# Mutating a minibinder against a type 1 glutamine amidotransferase

The starting design was a 71-residue minibinder that laid its helix across a mostly helical surface of a type 1 glutamine amidotransferase from a Gemmatimonadaceae bacterium. All structures and binding outcomes here were computed, and none was measured in the lab.

Target: MTGSLNGRKVAVLATNGFEYSELKEPVDALKEAGADVRIVSLQPGEIQGITKGEPSGTVRVDDLVTAVDAKDFDALILPGGSKNPRTLSENSDAVAFARSFMESDKPVAAICHGPLVLVAADAVKGRTLTSTPKVKDEMEAAGASWVDKTVSVDQKLVTSRSPADLPQFCDKLLSMLATAIDERKLDKTIEQSFPASDPMPGPTAL

Starting binder: SRRRRRRVIVSFFRDGELFVFVFYINDDGDDEDEEKEWNLRFMLRVVFRQLRRGEIPPIIIIENGRVFRFR

Backbone model:
Amino acid sequence: MTGSLNGRKVAVLATNGFEYSELKEPVDALKEAGADVRIVSLQPGEIQGITKGEPSGTVRVDDLVTAVDAKDFDALILPGGSKNPRTLSENSDAVAFARSFMESDKPVAAICHGPLVLVAADAVKGRTLTSTPKVKDEMEAAGASWVDKTVSVDQKLVTSRSPADLPQFCDKLLSMLATAIDERKLDKTIEQSFPASDPMPGPTAL
Amino acid sequence: SRRRRRRVIVSFFRDGELFVFVFYINDDGDDEDEEKEWNLRFMLRVVFRQLRRGEIPPIIIIENGRVFRFR
Repeated sequence: MTGSLNGRKVAVLATNGFEYSELKEPVDALKEAGADVRIVSLQPGEIQGITKGEPSGTVRVDDLVTAVDAKDFDALILPGGSKNPRTLSENSDAVAFARSFMESDKPVAAICHGPLVLVAADAVKGRTLTSTPKVKDEMEAAGASWVDKTVSVDQKLVTSRSPADLPQFCDKLLSMLATAIDERKLDKTIEQSFPASDPMPGPTAL
Repeated sequence: SRRRRRRVIVSFFRDGELFVFVFYINDDGDDEDEEKEWNLRFMLRVVFRQLRRGEIPPIIIIENGRVFRFR
């Protein structure tokens, strides 16, 4: 829905070698819904996307990971690509940025190789998730329960496997962010109705 | 194509228990082999982080990117 995410700010953490569609499609979906989407990276300028192992397109970097605070964002997106998450996983500022979202229980959506960043952040122990099968053993070694699903949802962690999963990945991401907004509205409604009346029924559940 | 496999064994003692890790790397030098090597080194970093904190069992075998756990 257009405008359903107005006022939301979403970080996409990515660097060179990102899988182009795994960044582009979530960004387009979030922008269509009214979110402020920021490409957060390690260096200024542009980052190089890959499609089927070949250079395909670039995107402009909006913010340096060293110059922003995770507190200022409502959600984190981690696209894949074999090189992108590996580079991010070796950068302490990027890892700390991703860890902050997981520790503050904010929506995090990671696809393909993207969950490697969460492994580096020491943030997947005891969680159920998916990824590209190529890194299943890394997920399990870090204490995650790996599943072979188009989309896996564990609390506010949304994961998918590959570009073919993008429609369902984007749908779940959008609904999760919209649900967080609805929960805020409900809390305000309850406060305004308290104490003399029966509570309002909860919001329509997902 | 002919696969050449290198075996890397890492072992150490902690608190009287033997930890043994076995890694297999294809040794033909293409880009996919470089990714697999990175993944194995990354997995080793993750496992050693957890071992230092006492969070995993003492023996894990990793072969061809698959984790085989023994108790």

At one end of the binder helix, E35 and W38 met target H113 and the area around R86. In the middle, F42, M43 and V46 covered a nonpolar patch formed by target L116, V119, A120, A141 and A142. At the far end, binder R49 and R53 paired with target D122, and loop residue E55 with target K125.

## W38F

Binder W38 rested against target R86, S89 and E90 and hydrogen-bonded to E90. With phenylalanine there, the mutant scored below the starting design and was dropped. It could not be placed reliably, perhaps because this interface needed the larger ring or its hydrogen bond.

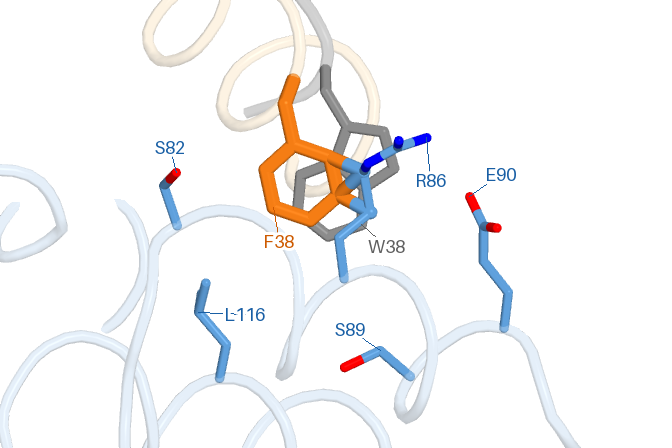
W38F beside target S82, R86, S89, E90 and L116, with the old side chain gray, the new one orange and target residues blue. These views use one predicted model apiece and draw its polar contacts as dashes; the description keeps to bonds found in a majority of the models.

## N39L

N39, on the binder helix, lay against target E138. Leucine made a better predicted binder, which became the incumbent, the best design so far. L39 kept E138 and also reached target L116 and V135, suggesting that a nonpolar side chain suited this greasy spot.

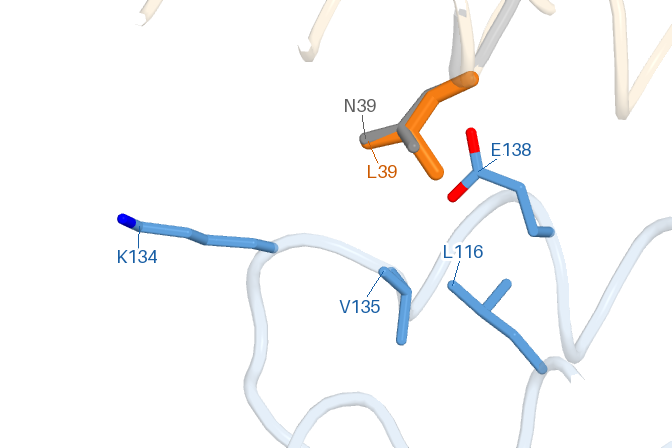
N39L with target L116, K134, V135 and E138.

## F13L, F21I and W38F

Binder strand residues F13 and F21 had no lasting target contacts, while W38 still lay on target R86, S89 and E90. The mutant scored about level with the incumbent and was not kept. F38 touched R86 and E90 but lost S89 and the hydrogen bond. L39 or the strand mutations may have made that tolerable.

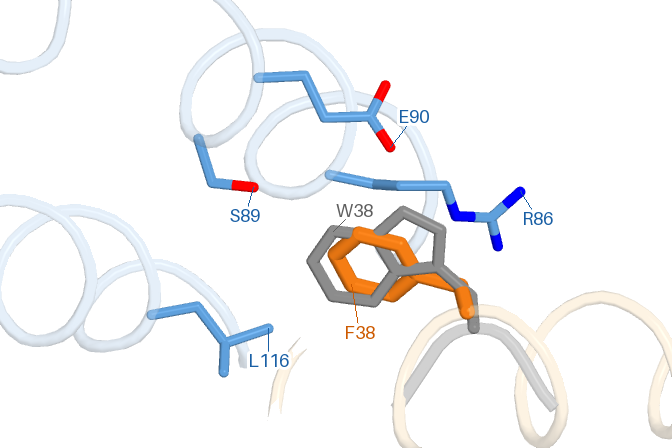
W38F with target R86, S89, E90 and L116.

## E34I

Binder helix residue E34 only grazed target R86. Isoleucine was expected to hurt, so the incumbent stayed. No dependable bound structure emerged. Removing a negative charge near the arginine may have mattered, though so faint a contact explains little.

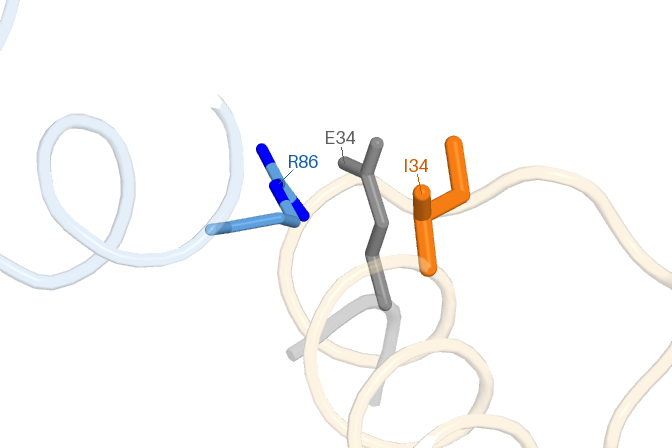
E34I next to target R86.

## E35R, L39F and R53P

Along the binder helix, E35 hydrogen-bonded to target H113, L39 touched L116, V135 and E138, and R53 paired with D122. The modelled interaction got far weaker, and the binder's placement became uncertain. Arginine could have repelled target R86, phenylalanine could have crowded its site, and proline cannot form a salt bridge, but none was tested alone.

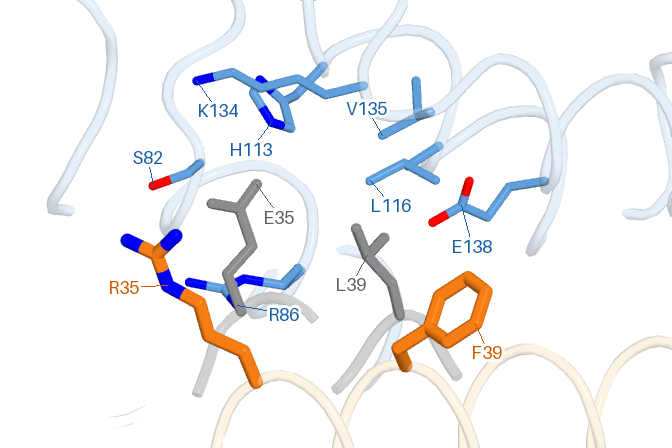
L39F and E35R among target S82, R86, H113, L116, V135 and E138.

## W38F, L39N and R69I

This mutant shrank the binder ring beside target R86 and E90, reverted the leucine on L116, V135 and E138, and replaced strand residue R69, which by then had no persistent contact. It was a much poorer predicted binder, with no reliable placement. It recreated the F38 and N39 pairing of the first mutant, a plausible cause, although R69I may have contributed.

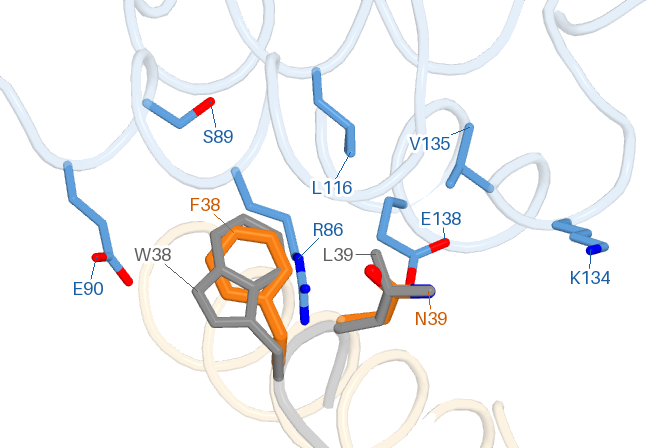
W38F and L39N near target R86, S89, E90, L116, V135 and E138.

## W38F and V46A

Binder W38 covered target R86, S89 and E90, and V46, two turns along, touched A142. Shrinking both left the mutant scoring far below the incumbent, without a trustworthy bound structure. Thinning two packing sites together may have cost too much buried surface.

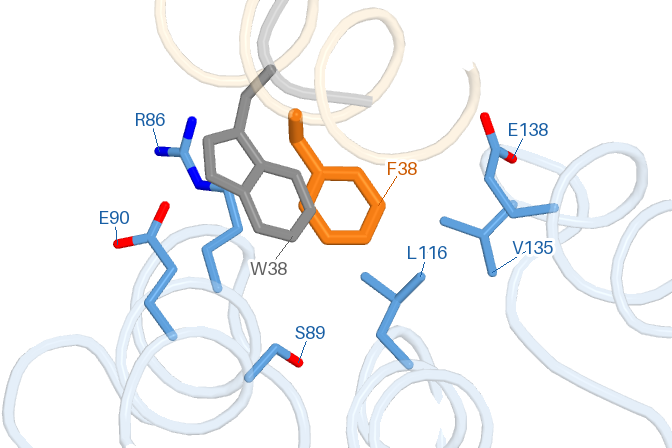
W38F, overlaid on the earlier design's pose, with target R86, S89, E90, L116, V135 and E138.

## F12Y and V47L

Neither F12 on the binder's first strand nor V47 on its helix consistently touched the target. The modelled interaction got stronger, and both mutations were carried forward. L47 reached target A141, and Y12 brushed E140 and A141. Elsewhere, binder R14 gained a hydrogen bond to the A141 backbone and F21 met target D137, while R49 lost its bond to the A120 backbone. Fuller coverage around A141 probably explained the gain.

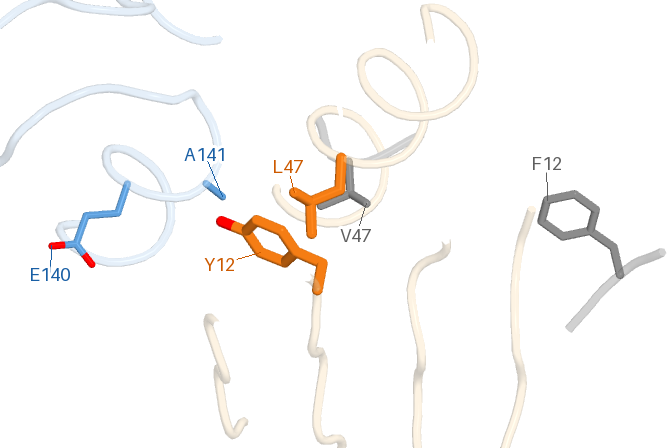
V47L and F12Y beside target E140 and A141.

## R14K, R49K and Q50M

Binder R14 and helix residue Q50 both hydrogen-bonded to the backbone of target A141, while R49 lay against D122 in a salt bridge. The combination was expected to hurt badly and was discarded. K14 lost contact, K49 kept only the salt bridge, M50 leaned on target A142, and binder F42 lost a contact with E138. The missing backbone bonds seem the likeliest cause, since lysine is shorter than arginine and methionine's side chain cannot donate one.

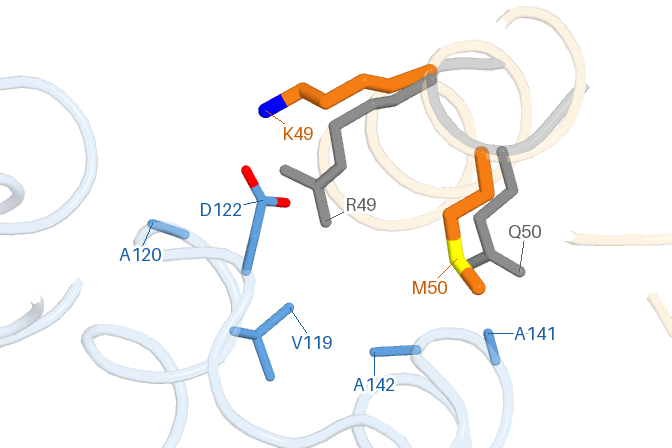
R49K and Q50M with target V119, A120, D122, A141 and A142.

## E35V, F42N and V46L

Binder E35 bonded to target H113, F42 covered L116, V119, A120 and E138, and V46 met A142. A far poorer predicted binder resulted, with no clear bound position. Putting polar asparagine on the nonpolar patch was the obvious suspect, though the other mutations could share the blame.

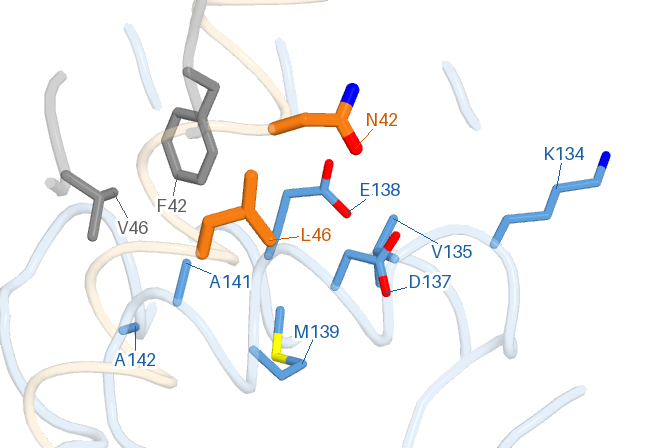
F42N and V46L, overlaid on the earlier design's pose, near target V135, D137, E138, A141 and A142.

## D15E, F21I and D30S

Binder loop residues D15 and D30 had no regular target partners, and strand residue F21 touched target D137. This mutant scored above the incumbent and replaced it. I21 still met D137, and the loop positions stayed uninvolved. Binder Y12 settled onto target A141 and R14 gained a bond to the E140 backbone, so the benefit may have been indirect.

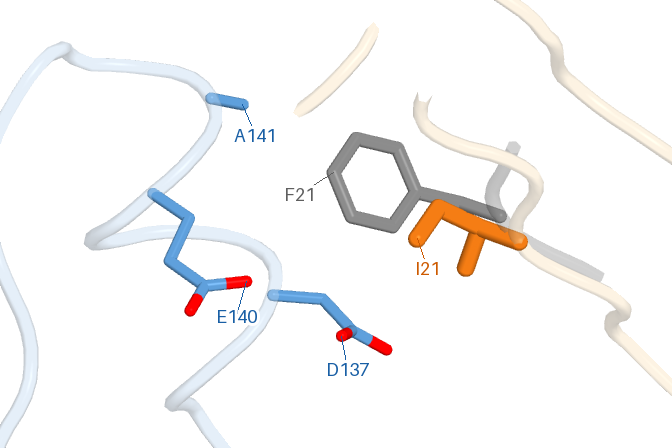
F21I with target D137, E140 and A141.

## W38F, F42L and M43A

On the binder helix, W38 lay on target R86, S89 and E90, F42 on L116, V119 and A120, and M43 on D137 and A141. With all three reduced in size, the modelled interaction became much weaker. No convincing pose remained, possibly because too much central packing went at once.

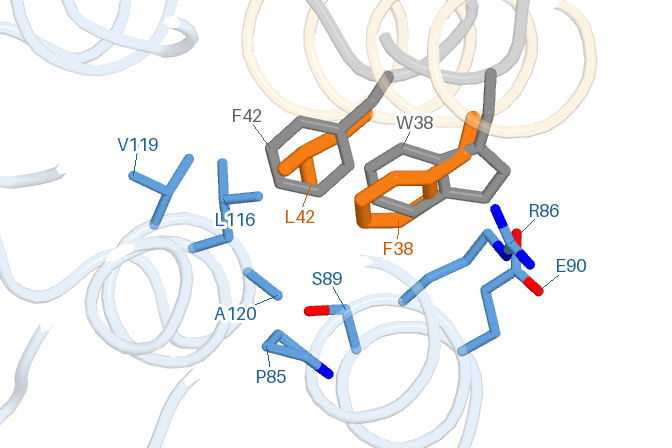
W38F and F42L against target R86, S89, E90, L116, V119 and A120.

## V22E, D31E and E34I

Binder V22, on a strand, and D31, early in the helix, made no sustained contacts, while E34 skimmed target R86. Together the mutations were expected to help, and all were kept. E31 formed a salt bridge with R86, I34 still only skimmed it, and binder R14 lost its bond to target E140. The longer acid at 31 may have replaced the charge removed at 34, which would fit E34I faring poorly alone.

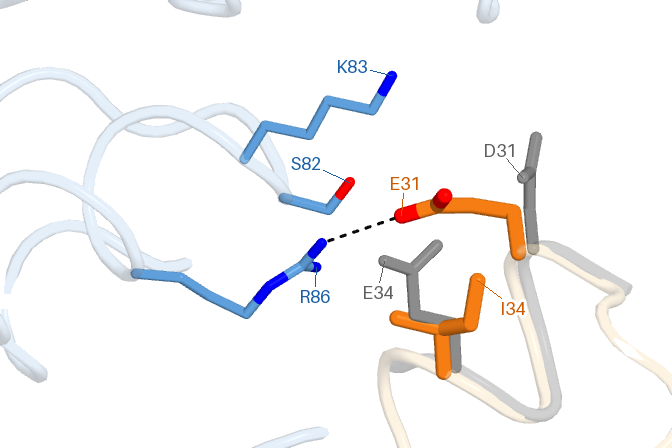
D31E and E34I near target S82, K83 and R86.

## Y24N, W38F and F42L

Binder strand residue Y24 had no stable target contact. W38 sat on target R86, S89 and E90, and F42 on L116, V119, A120 and E138. The mutant was a better predicted binder and became the incumbent.

F38 kept the same neighbours without the hydrogen bond, and L42 held just V119 and A120. Binder I34 now pressed on R86, and E35 traded target H113 for a salt bridge with R86. The smaller side chains may have let the helix settle toward that arginine. Unlike the earlier mutant with F38 and L42, this one retained M43, but it also differed at positions 22, 24, 31 and 34, so the cause was not isolated.

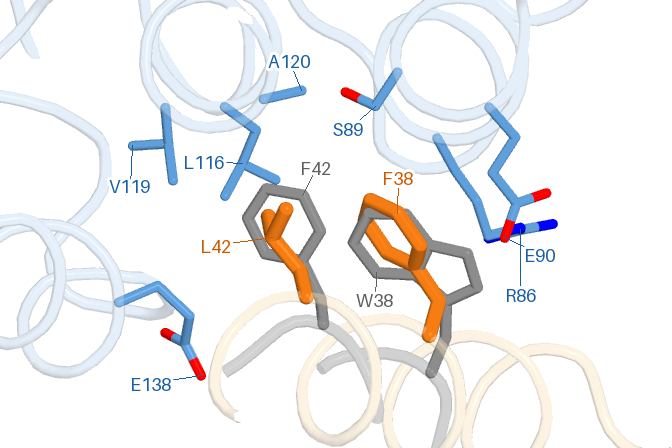
W38F and F42L with target R86, S89, E90, L116, V119, A120 and E138.

## F38Y, L47H and R53E

Binder F38 touched target R86, S89 and E90, L47 touched A141, and R53 paired with D122. The mutant scored far below the incumbent. Y38 added a hydrogen bond to S89 and H47 one to the A141 backbone, but E53 lost the salt bridge. Binder M43 also left target D137 and E138, and Q50 shifted its backbone bond from A141 to A142. Charge reversal beside D122 and the disturbed packing probably outweighed the new bonds.

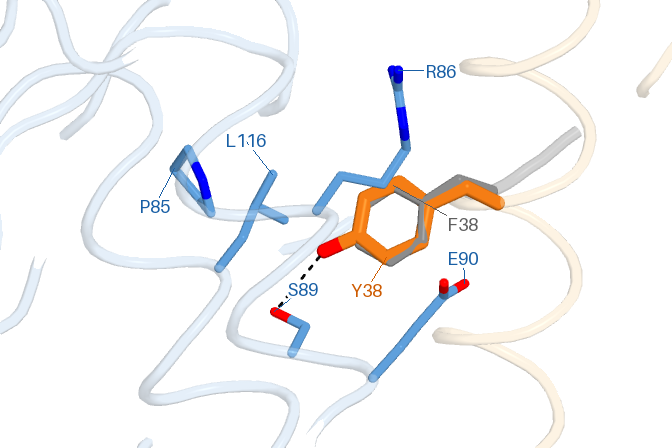
F38Y beside target P85, R86, S89, E90 and L116.

## The final design and what the target wants

The best design was the incumbent produced by Y24N, W38F and F42L, a far better predicted binder than the start. It also carried F12Y, D15E, F21I, V22E, D30S, D31E, E34I, N39L and V47L.

Final binder: SRRRRRRVIVSYFREGELFVIEFNINDDGSEEDIEKEFLLRLMLRVLFRQLRRGEIPPIIIIENGRVFRFR

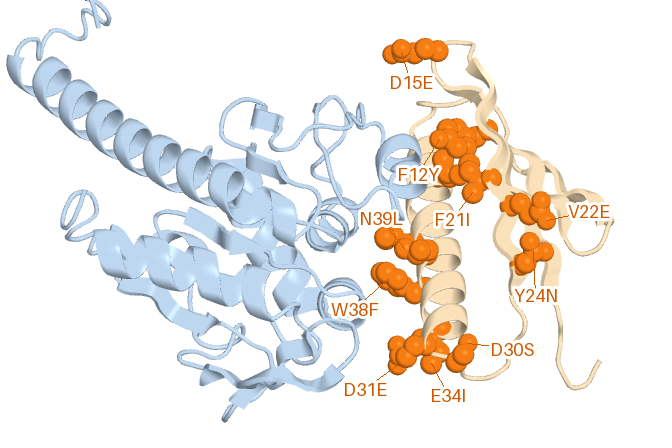
The final complex, with the target pale blue, the binder pale orange and side chains that differ from the start as orange spheres.

The predictions favored a helix with a nonpolar centre: L39 against target L116 and E138, L42 on V119 and A120, and M43, V46 and L47 around A141 and A142. Leucine at 39 had the cleanest support, having improved the prediction alone. Position 38 accepted tryptophan or, in some backgrounds, phenylalanine.

Around that centre, they favored hydrogen-bond donors at binder 12, 14 and 50 facing the backbone of target A141. Complementary charges lined the edges, with binder E31 and E35 on target R86, R41 on E90, R49 and R53 on D122, and E55 on K125.

Mostly on the evidence of combined mutations, the predictions argued against reversing the charges at 35 or 53, putting polar residues at 39, 42 or 47, and trimming M43 or V46 to alanine.